# Shaping a nanobody against a bacterial TUDOR domain protein

A tryptophan offers its broad, flat ring at the binding site of the target, a bacterial hypervirulence associated protein containing a TUDOR domain. The site combines aromatic and aliphatic residues on strands with acidic residues in loops.

Target sequence: MQNRTMSYEIHIGDSVEWDWGNGTASGKVTERFTSKVSRTLDGTEVTRNATDDEPAYLVEQEDGSEVLKSASELRSA

Starting nanobody (VHH): EVQLVESGGGVVQPGGSLRLSCAASGFTISDYRLYWYRQAAGIERELIASIGVDGRTYYVDSVKGRFTISRDNSENTMYLQMNSLRAEDTGLYYCAAGESEYPPPPADAISYWGQGTLVTVSS

This is the structural model for those sequences.
């Protein structure tokens, strides 16, 4: 059994941030996935191979644009 | 030269409707996320709606259900249909464009701005 407790859990509605270029971007989580997921986001197809141990999240910025990111790509804001 | 030109603003009674247009020249809108912002006197410019290259729309709560953003790539034009207008909708309305890319830039990365069209909702 892993002796490490997950120190952060990301839930729908949470504010999160991620790296963008040399800076950061942020948004709110709208969906959670635990299996392979693909979305077309502003004309670009994006895929994540989500699992129970590394879920993926759909995240919406304040202008309505979206990213699809694995848990390891996100930080709690 | 690149331009965004808004039109359709004017004076309207509360409960009335207006349709704003934003015509682009010097570039094609098909690769751009498009935005409507508004600015009331004494307040900073605020985003009110956006539409992605795939037609997905976004609205702030204060206009949701009353305003409809749309795009017509063949006419290189974006629209804002404003229904059930209220006094607090009075302001200068700007269209804006940001390049569509993934991962998307932070929300404040606008490439082009219009000059604005005035909407006055008089009680």
């Amino acid at each position: 059994m892993q002796n490490r407790t997950m120190s952060y859990e990301i839930h729908i509605g949470d504010s999160v941030e991620w790296d963008w270029g040399n800076g950061t971007a942020s948004g709110k989580v709208t969906e959670r996935f635990t299996s392979k997921v693909s979305r077309t986001l502003d004309g670009t197809e994006v895929t994540r191979n989500a699992t129970d141990d590394e879920p993926a999240y759909l995240v919406e910025q304040e202008d309505g644009s979206e990213v699809l990111k694995s848990a390891s790509e996100l930080r709690s804001a | 030269e690149v331009q965004l030109v808004e039109s359709g603003g004017g004076v309207v009674q509360p409960g009335g409707s207006l349709r704003l247009s934003c015509a682009a020249s010097g570039f094609t809108i098909s690769d751009y996320r498009l935005y409507w912002y508004r600015q009331a006197a004494g307040i900073e410019r605020e985003l009110i709606a956006s539409i992605g290259v795939d037609g997905r729309t976004y609205y702030v709560d204060s206009v949701k259900g009353r305003f409809t953003i749309s795009r017509d790539n063949s006419e290189n034009t974006m629209y804002l249909q404003m229904n059930s207008l209220r006094a607090e909708d009075t302001g200068l309305y700007y269209c804006a464009a940001g390049e569509s890319e993934y991962p998307p830039p932070p929300a404040d990365a606008i490439s082009y701005w219009g000059q604005g069209t005035l909407v006055t909702v008089s009680s």

All structures here are computed, and every effect on binding comes from a calculation rather than an experiment. Numbering is sequential along each chain, with no antibody scheme.

At the start, the binder's CDR3 lays four prolines, Pro103 to Pro106, beside target Trp20. Binder Arg33 forms a salt bridge with target Asp42, while binder Tyr35, Leu47, Ser50 and Tyr58 gather around target Asp63. Each round mutates the current lead, the best design so far, and is compared with it.

## Round 1: P106Y

Claim: the P106Y variant is predicted to bind better than the starting design. Agree or disagree?

Result: Disagree; predicted binding is far worse. Binder Pro106 rests against target Trp20, and with tyrosine there the complex cannot be modelled reliably. The loop may need proline's rigidity or compact shape, but there are no new contacts to check this against.

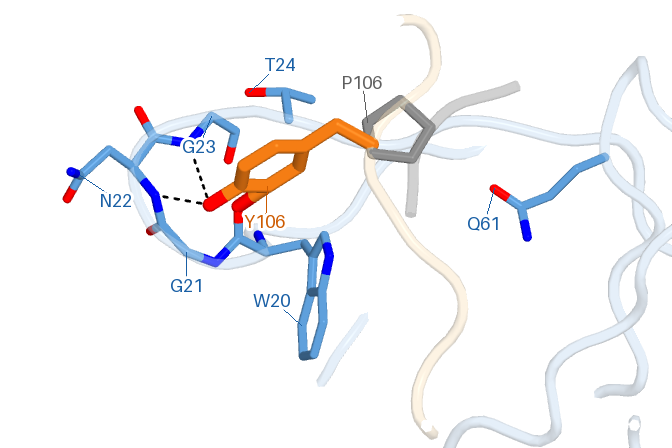
P106Y, with the old side chain gray, the new one orange and target residues, including Trp20, Thr24 and Gln61, blue. These views use one predicted model apiece and draw its polar contacts as dashes; a bond that most other predictions lack is treated as absent in the text.

## Round 2: G98K

After G98K, how well is this nanobody expected to bind?

Result: Probably better than before. Gly98 in the binder's CDR3 has no stable contact, whereas lysine reaches target Asp63 and forms a salt bridge. That charge pairing seems to outweigh binder Pro104 losing touch with target Ser65. G98K is carried forward.

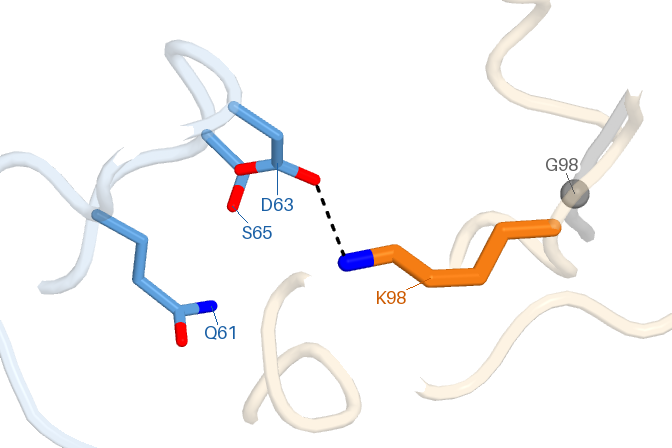
G98K beside target Gln61, Asp63 and Ser65.

## Round 3: P104G

What is the predicted binding outcome of P104G?

Result: A reduction. Glycine keeps the backbone hydrogen bond to target Trp20 but lacks the ring that lay against target Val67. Binder Ala107 gains contact with target Gln61, yet binder Tyr102 and Pro103 lose their packing against target Leu41 and Trp20, respectively. A looser loop may be the cause, and Pro104 stays.

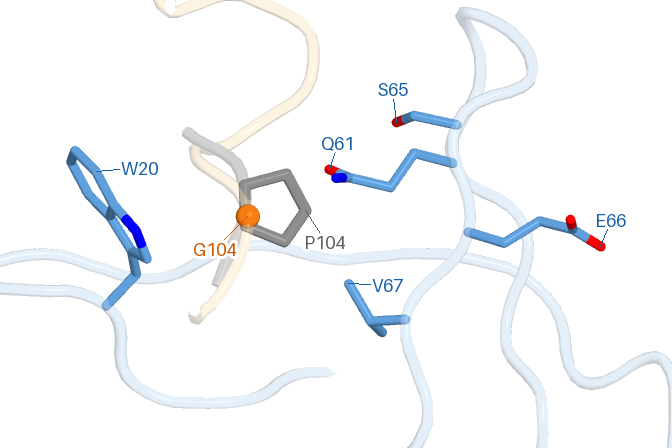
P104G with target Trp20, Gln61 and Val67.

## Round 4: S50H, K98A, P104Y, P105M

Claim: combining S50H, K98A, P104Y and P105M gives a better predicted binder than the current lead. Agree or disagree?

Result: Disagree; it is predicted to bind far worse, and no dependable pose emerges. In the current lead, binder Ser50 hydrogen bonds to the backbone of target Asp63, Lys98 pairs with its charge, and the two prolines meet target Val67 and Trp20. Lost charge or added bulk could be responsible, but the mutations cannot be judged separately. None is kept.

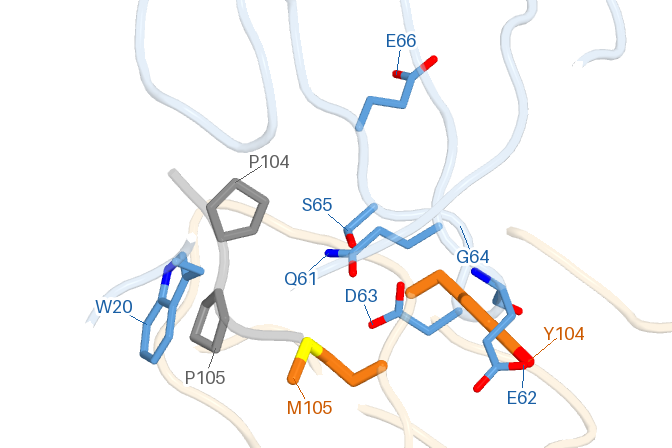
P104Y and P105M laid onto the earlier design's pose, near target Trp20 and Gln61 through Glu66.

## Round 5: S50D, Y58N, Y102N, P104M

After S50D, Y58N, Y102N and P104M, how does modelled binding compare?

Result: Probably far weaker than before, with no trustworthy placement on the target. Binder Tyr58 had covered target Glu62 to Gly64, Tyr102 had touched target Leu41, Thr44, Val46 and Val67, and Pro104 had also met that last valine. All three rings go, while S50D puts an acid near target Asp63. Any of these could hurt, and the set is dropped.

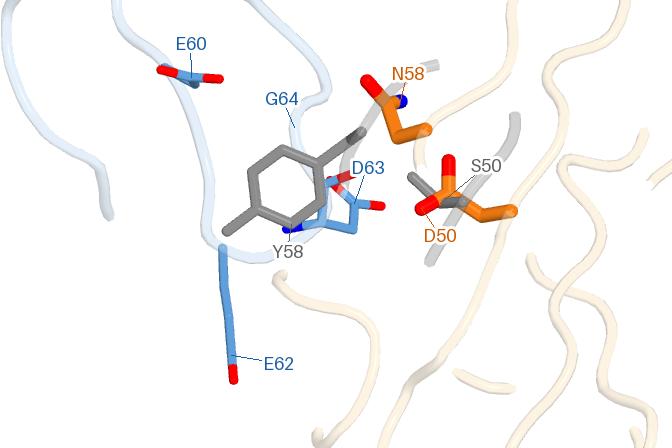
Y58N and S50D with target Glu60, Glu62, Asp63 and Gly64.

## Round 6: G52N, K98E, P105S, I110L

What is the computed binding outcome of G52N, K98E, P105S and I110L?

Result: A large reduction, and the pose is too uncertain to read. Binder Gly52 and Ile110 had little or no target contact, while Pro105 lay against target Trp20. K98E replaces the salt bridge partner of target Asp63 with a like charge, so repulsion is plausible, though not tested alone. The current lead stands.

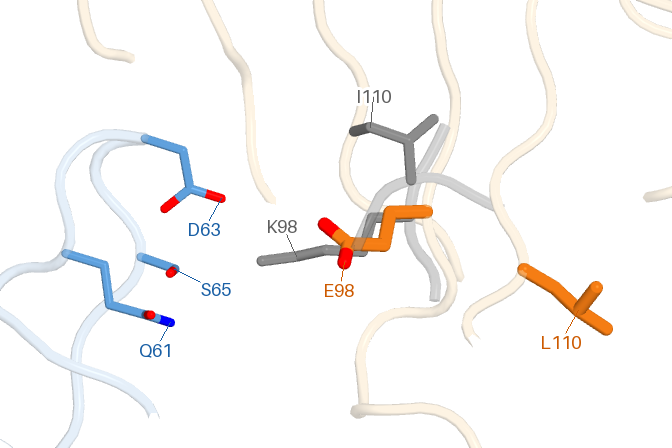
K98E and I110L laid onto the earlier design's pose, with target Gln61, Asp63 and Ser65.

## Round 7: E101R

Claim: the E101R variant is predicted to outperform the current lead. Agree or disagree?

Result: Disagree; modelled binding is about equal. Binder Glu101 only grazes target Trp20, whereas arginine lies against it. Arginine often pairs well with aromatic rings, but the added contact brings no clear benefit here, and Glu101 stays.

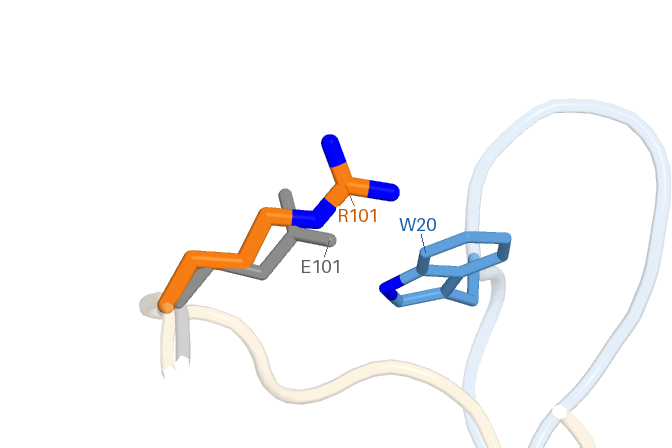
E101R next to target Trp20.

## Round 8: P103L, P104G, P105S, A107V

After P103L, P104G, P105S and A107V, how well is the nanobody predicted to bind?

Result: Probably better than before. Binder Leu103 trades proline's packing against target Trp20 for target Leu41 and Val67, a natural hydrophobic match. The backbone hydrogen bond at binder position 104 moves from target Trp20 to Trp18. Binder Ser105 preserves proline's contacts, and Val107 packs against target Gln61 as well as Glu62 and Asp63.

Elsewhere, binder Tyr102 leaves target Leu41 for Trp20, while binder Lys98 loses its salt bridge and Ser100 its hydrogen bond. All four mutations are carried forward, with no single one earning the credit. Since P104G was unfavorable alone, its effect may depend on its neighbors.

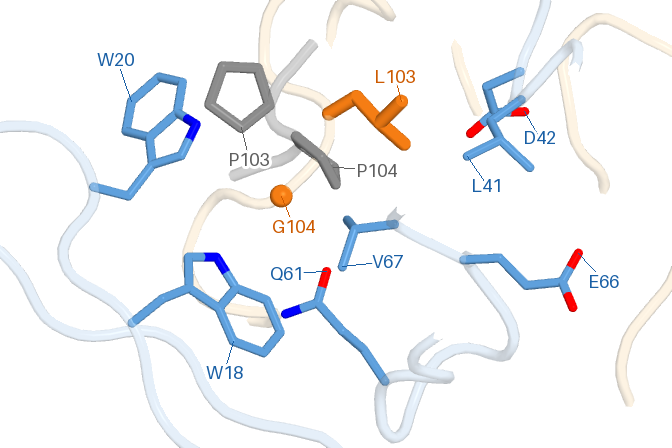
P104G and P103L with target Trp18, Trp20, Leu41 and Val67.

## Round 9: G104L

What does G104L do to predicted binding?

Result: A large reduction. Leucine touches target Trp20 but gives up the backbone hydrogen bond to target Trp18. Binder Tyr102 loses its packing against target Trp20, and binder Leu103 loses both its hydrogen bond there and its contact with target Leu41. The bulk appears to disturb the surrounding loop, so Gly104 stays.

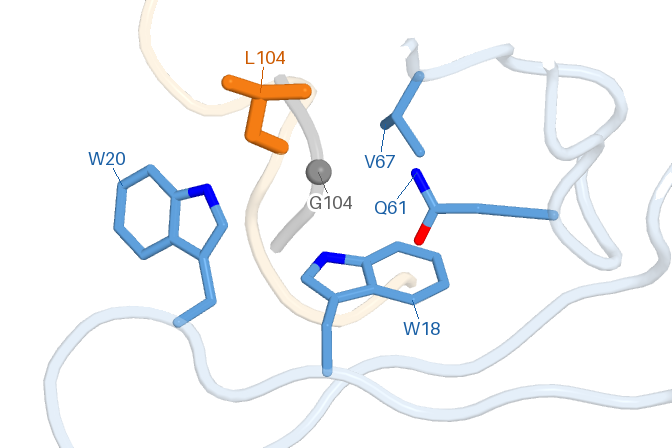
G104L among target Trp18, Trp20, Gln61 and Val67.

## Round 10: G52S, Y58F, G104P, S105N

Claim: G52S, Y58F, G104P and S105N together improve computed binding. Agree or disagree?

Result: Disagree; it is predicted to be far worse, and the pose shifts. Binder Phe58 retains tyrosine's packing but cannot hydrogen bond to the backbone of target Glu62. Binder Pro104 and Asn105 merely brush target Trp20, without the former bonds to target Trp18 and Gln61. Binder position 52 still hardly meets target Asp42. The missing hydrogen bonds may share the blame, and the set is discarded.

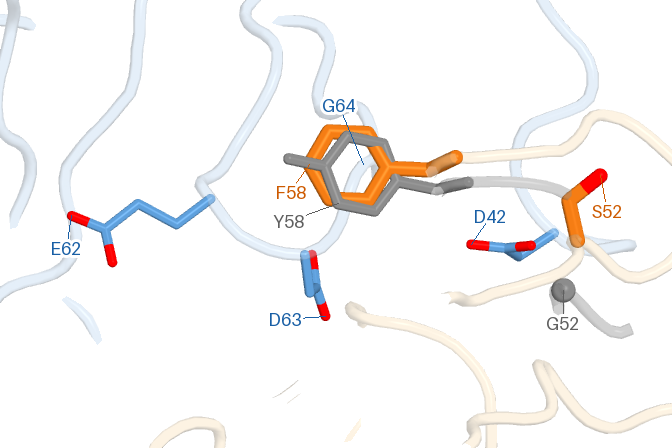
Y58F and G52S with target Asp42, Glu62, Asp63 and Gly64.

## Round 11: D54G, Y58L, Y102R, S105V

After D54G, Y58L, Y102R and S105V, how well is this design expected to bind?

Result: Probably much less well. Binder Leu58 loses tyrosine's hold on target Glu62, Arg102 leaves target Trp20, and Leu103 loses contacts with target Trp20 and Val67. Binder Val105 keeps serine's contacts. Removing the acid near target Asp42 and gaining polar contacts, including binder Lys98's salt bridge, apparently cannot compensate. The current lead is unchanged.

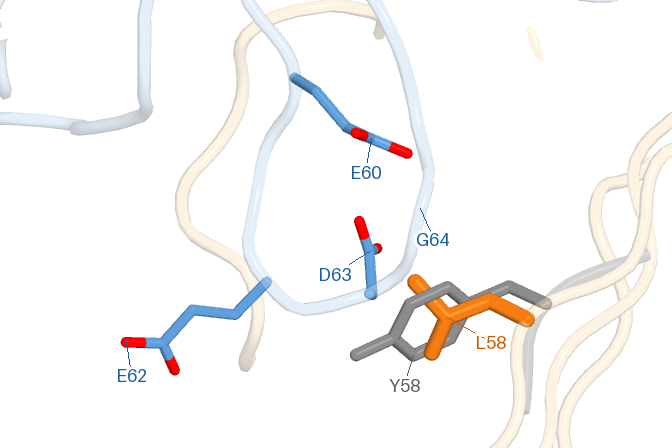
Y58L beside target Glu60, Glu62, Asp63 and Gly64.

## Round 12: G104S

What is the modelled binding outcome of G104S?

Result: A reduction. Serine keeps the backbone bond to target Trp18, packs against that residue and adds a hydrogen bond to target Lys69. Binder Arg33 also gains a salt bridge with target Asp63. These contacts do not explain the decline; perhaps the loop prefers a backbone shape that glycine adopts more easily. Gly104 remains.

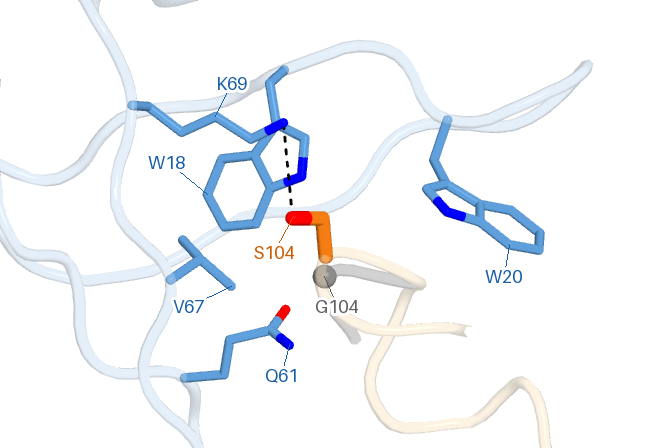
G104S with target Trp18, Trp20 and Lys69.

## Round 13: D54N

Claim: the D54N variant is a better predicted binder than the current lead. Agree or disagree?

Result: Disagree; the prediction is about equal. Asp54 in the binder's CDR2 sits near the like charge of target Asp42. Asparagine removes that pairing without forming a lasting contact, which suggests the repulsion costs little. The mutation is not kept.

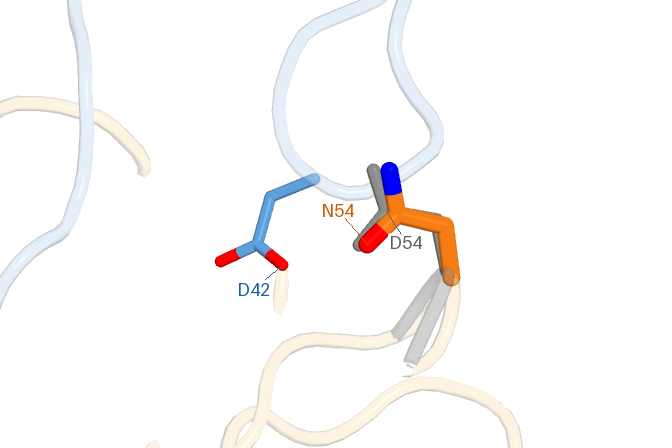
D54N near target Asp42.

## Round 14: E99P

After E99P, how does expected binding compare?

Result: Probably better than before. Neither residue at binder position 99 makes a steady contact, but binder Arg33 gains a salt bridge with target Asp63, and binder Leu103 now touches target Asp42. Proline may stiffen CDR3 in a useful shape, or removing a negative charge may suit the acidic site. E99P joins the current lead.

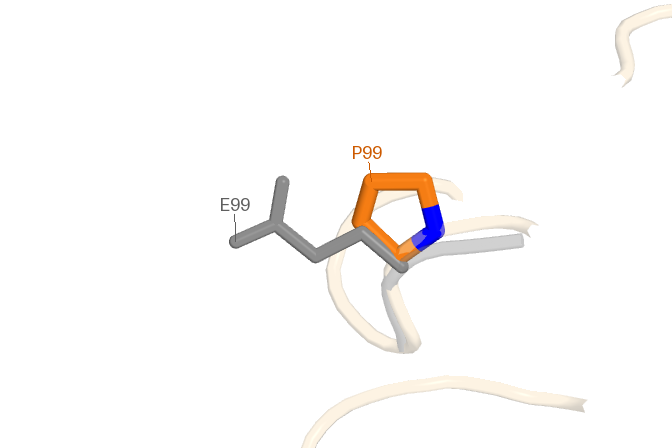
E99P, with no target residue close enough to be drawn.

## Round 15: G104R

What is the predicted effect of G104R on binding?

Result: A large reduction. Arginine loses the backbone bond to target Trp18 and finds no stable partner. The pose shifts, adding contacts around target Asp42 but separating binder Tyr58 from target Glu62 and binder Tyr102 from target Trp20. This loop again seems to accommodate a large side chain poorly, and glycine stays.

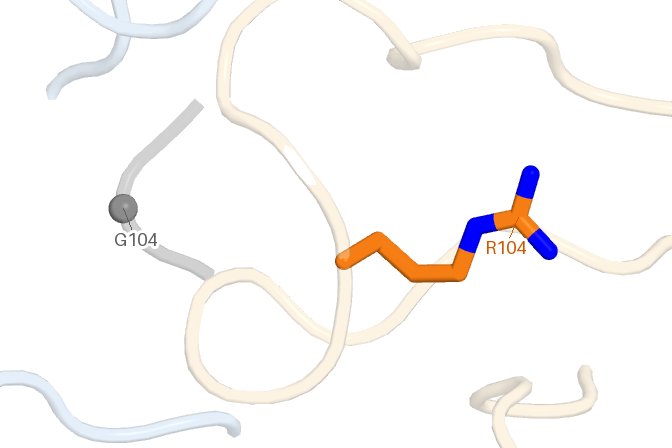
G104R with the old binder laid onto the new pose and no target residue near enough to be drawn.

## Round 16: Y35T, Y58H, G104T, P106Y

Claim: the variant with Y35T, Y58H, G104T and P106Y is computed to bind better. Agree or disagree?

Result: Disagree; predicted binding is far worse. Binder Thr35 scarcely reaches target Asp63, to which tyrosine had hydrogen bonded. Binder His58 loses target Glu62 and Thr104 loses target Trp18, while Tyr106 keeps target Trp20 but not Ala25. The shifted pose makes some new contacts but breaks binder Arg33's salt bridge with target Asp42. No single cause can be isolated, and none of the mutations is kept.

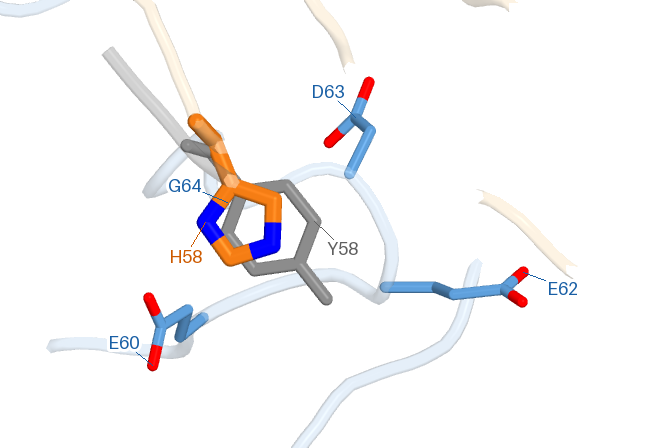
Y58H with target Glu60, Glu62, Asp63 and Gly64.

## Round 17: V53I

After V53I, how well is the nanobody predicted to bind?

Result: Probably about as well as before. Binder Ile53 preserves valine's backbone hydrogen bond and packing with target Asp42 and also reaches target Gly43. Binder Leu103 loses contact with target Val67, perhaps cancelling the gain. Val53 stays.

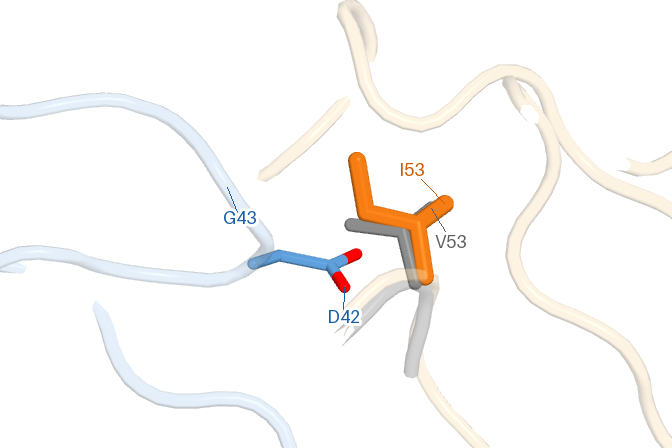
V53I beside target Asp42 and Gly43.

## What this target wants from a binder

The best design is the lead from round 14, carrying G98K, E99P, P103L, P104G, P105S and A107V. It is predicted to bind far better than the start, with a confidently modelled interface.

Final sequence: EVQLVESGGGVVQPGGSLRLSCAASGFTISDYRLYWYRQAAGIERELIASIGVDGRTYYVDSVKGRFTISRDNSENTMYLQMNSLRAEDTGLYYCAAKPSEYLGSPVDAISYWGQGTLVTVSS

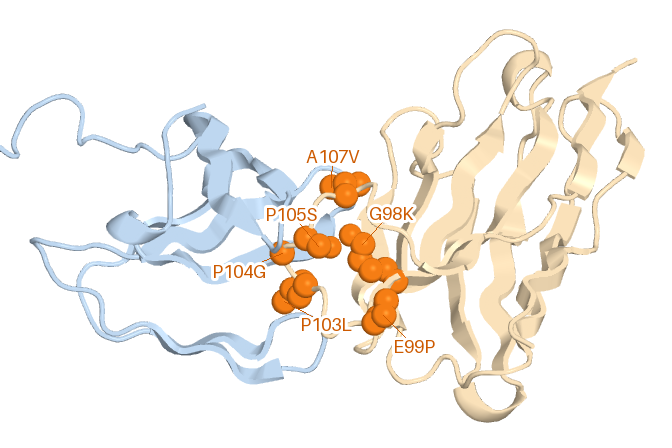
The whole final complex, with the target pale blue, the binder pale orange and side chains that differ from the start as orange spheres.

On the acidic side of the site, the predictions favor positive charges and hydrogen bond donors. Binder Arg33 bridges target Asp42 and Asp63, and binder Arg56 pairs with target Glu66. Binder Tyr35, Ser50 and Tyr58 hydrogen bond to the target's Glu62 and Asp63 loop, although they are only mutated in groups, so their individual worth is uncertain. Lysine at binder position 98 helps when introduced, but its salt bridge is absent from the final model.

On the hydrophobic side, the predictions favor a closely fitted CDR3. Binder Tyr102, Ser105 and Pro106 lie against target Trp20, an aliphatic Leu103 meets target Leu41 and Val67, and a compact Val107 covers target Gln61 to Asp63. Within this loop, binder position 104 does best as glycine, bonding through its backbone to target Trp18, and proline at binder position 99 appears to help indirectly.

The predictions argue against bulky side chains at binder position 104, tyrosine at 106, and sets of mutations that strip away the interface tyrosines or put acids near target Asp63. An extra contact alone does not ensure better predicted binding, so judge each mutation by what its neighbors gain and lose as well.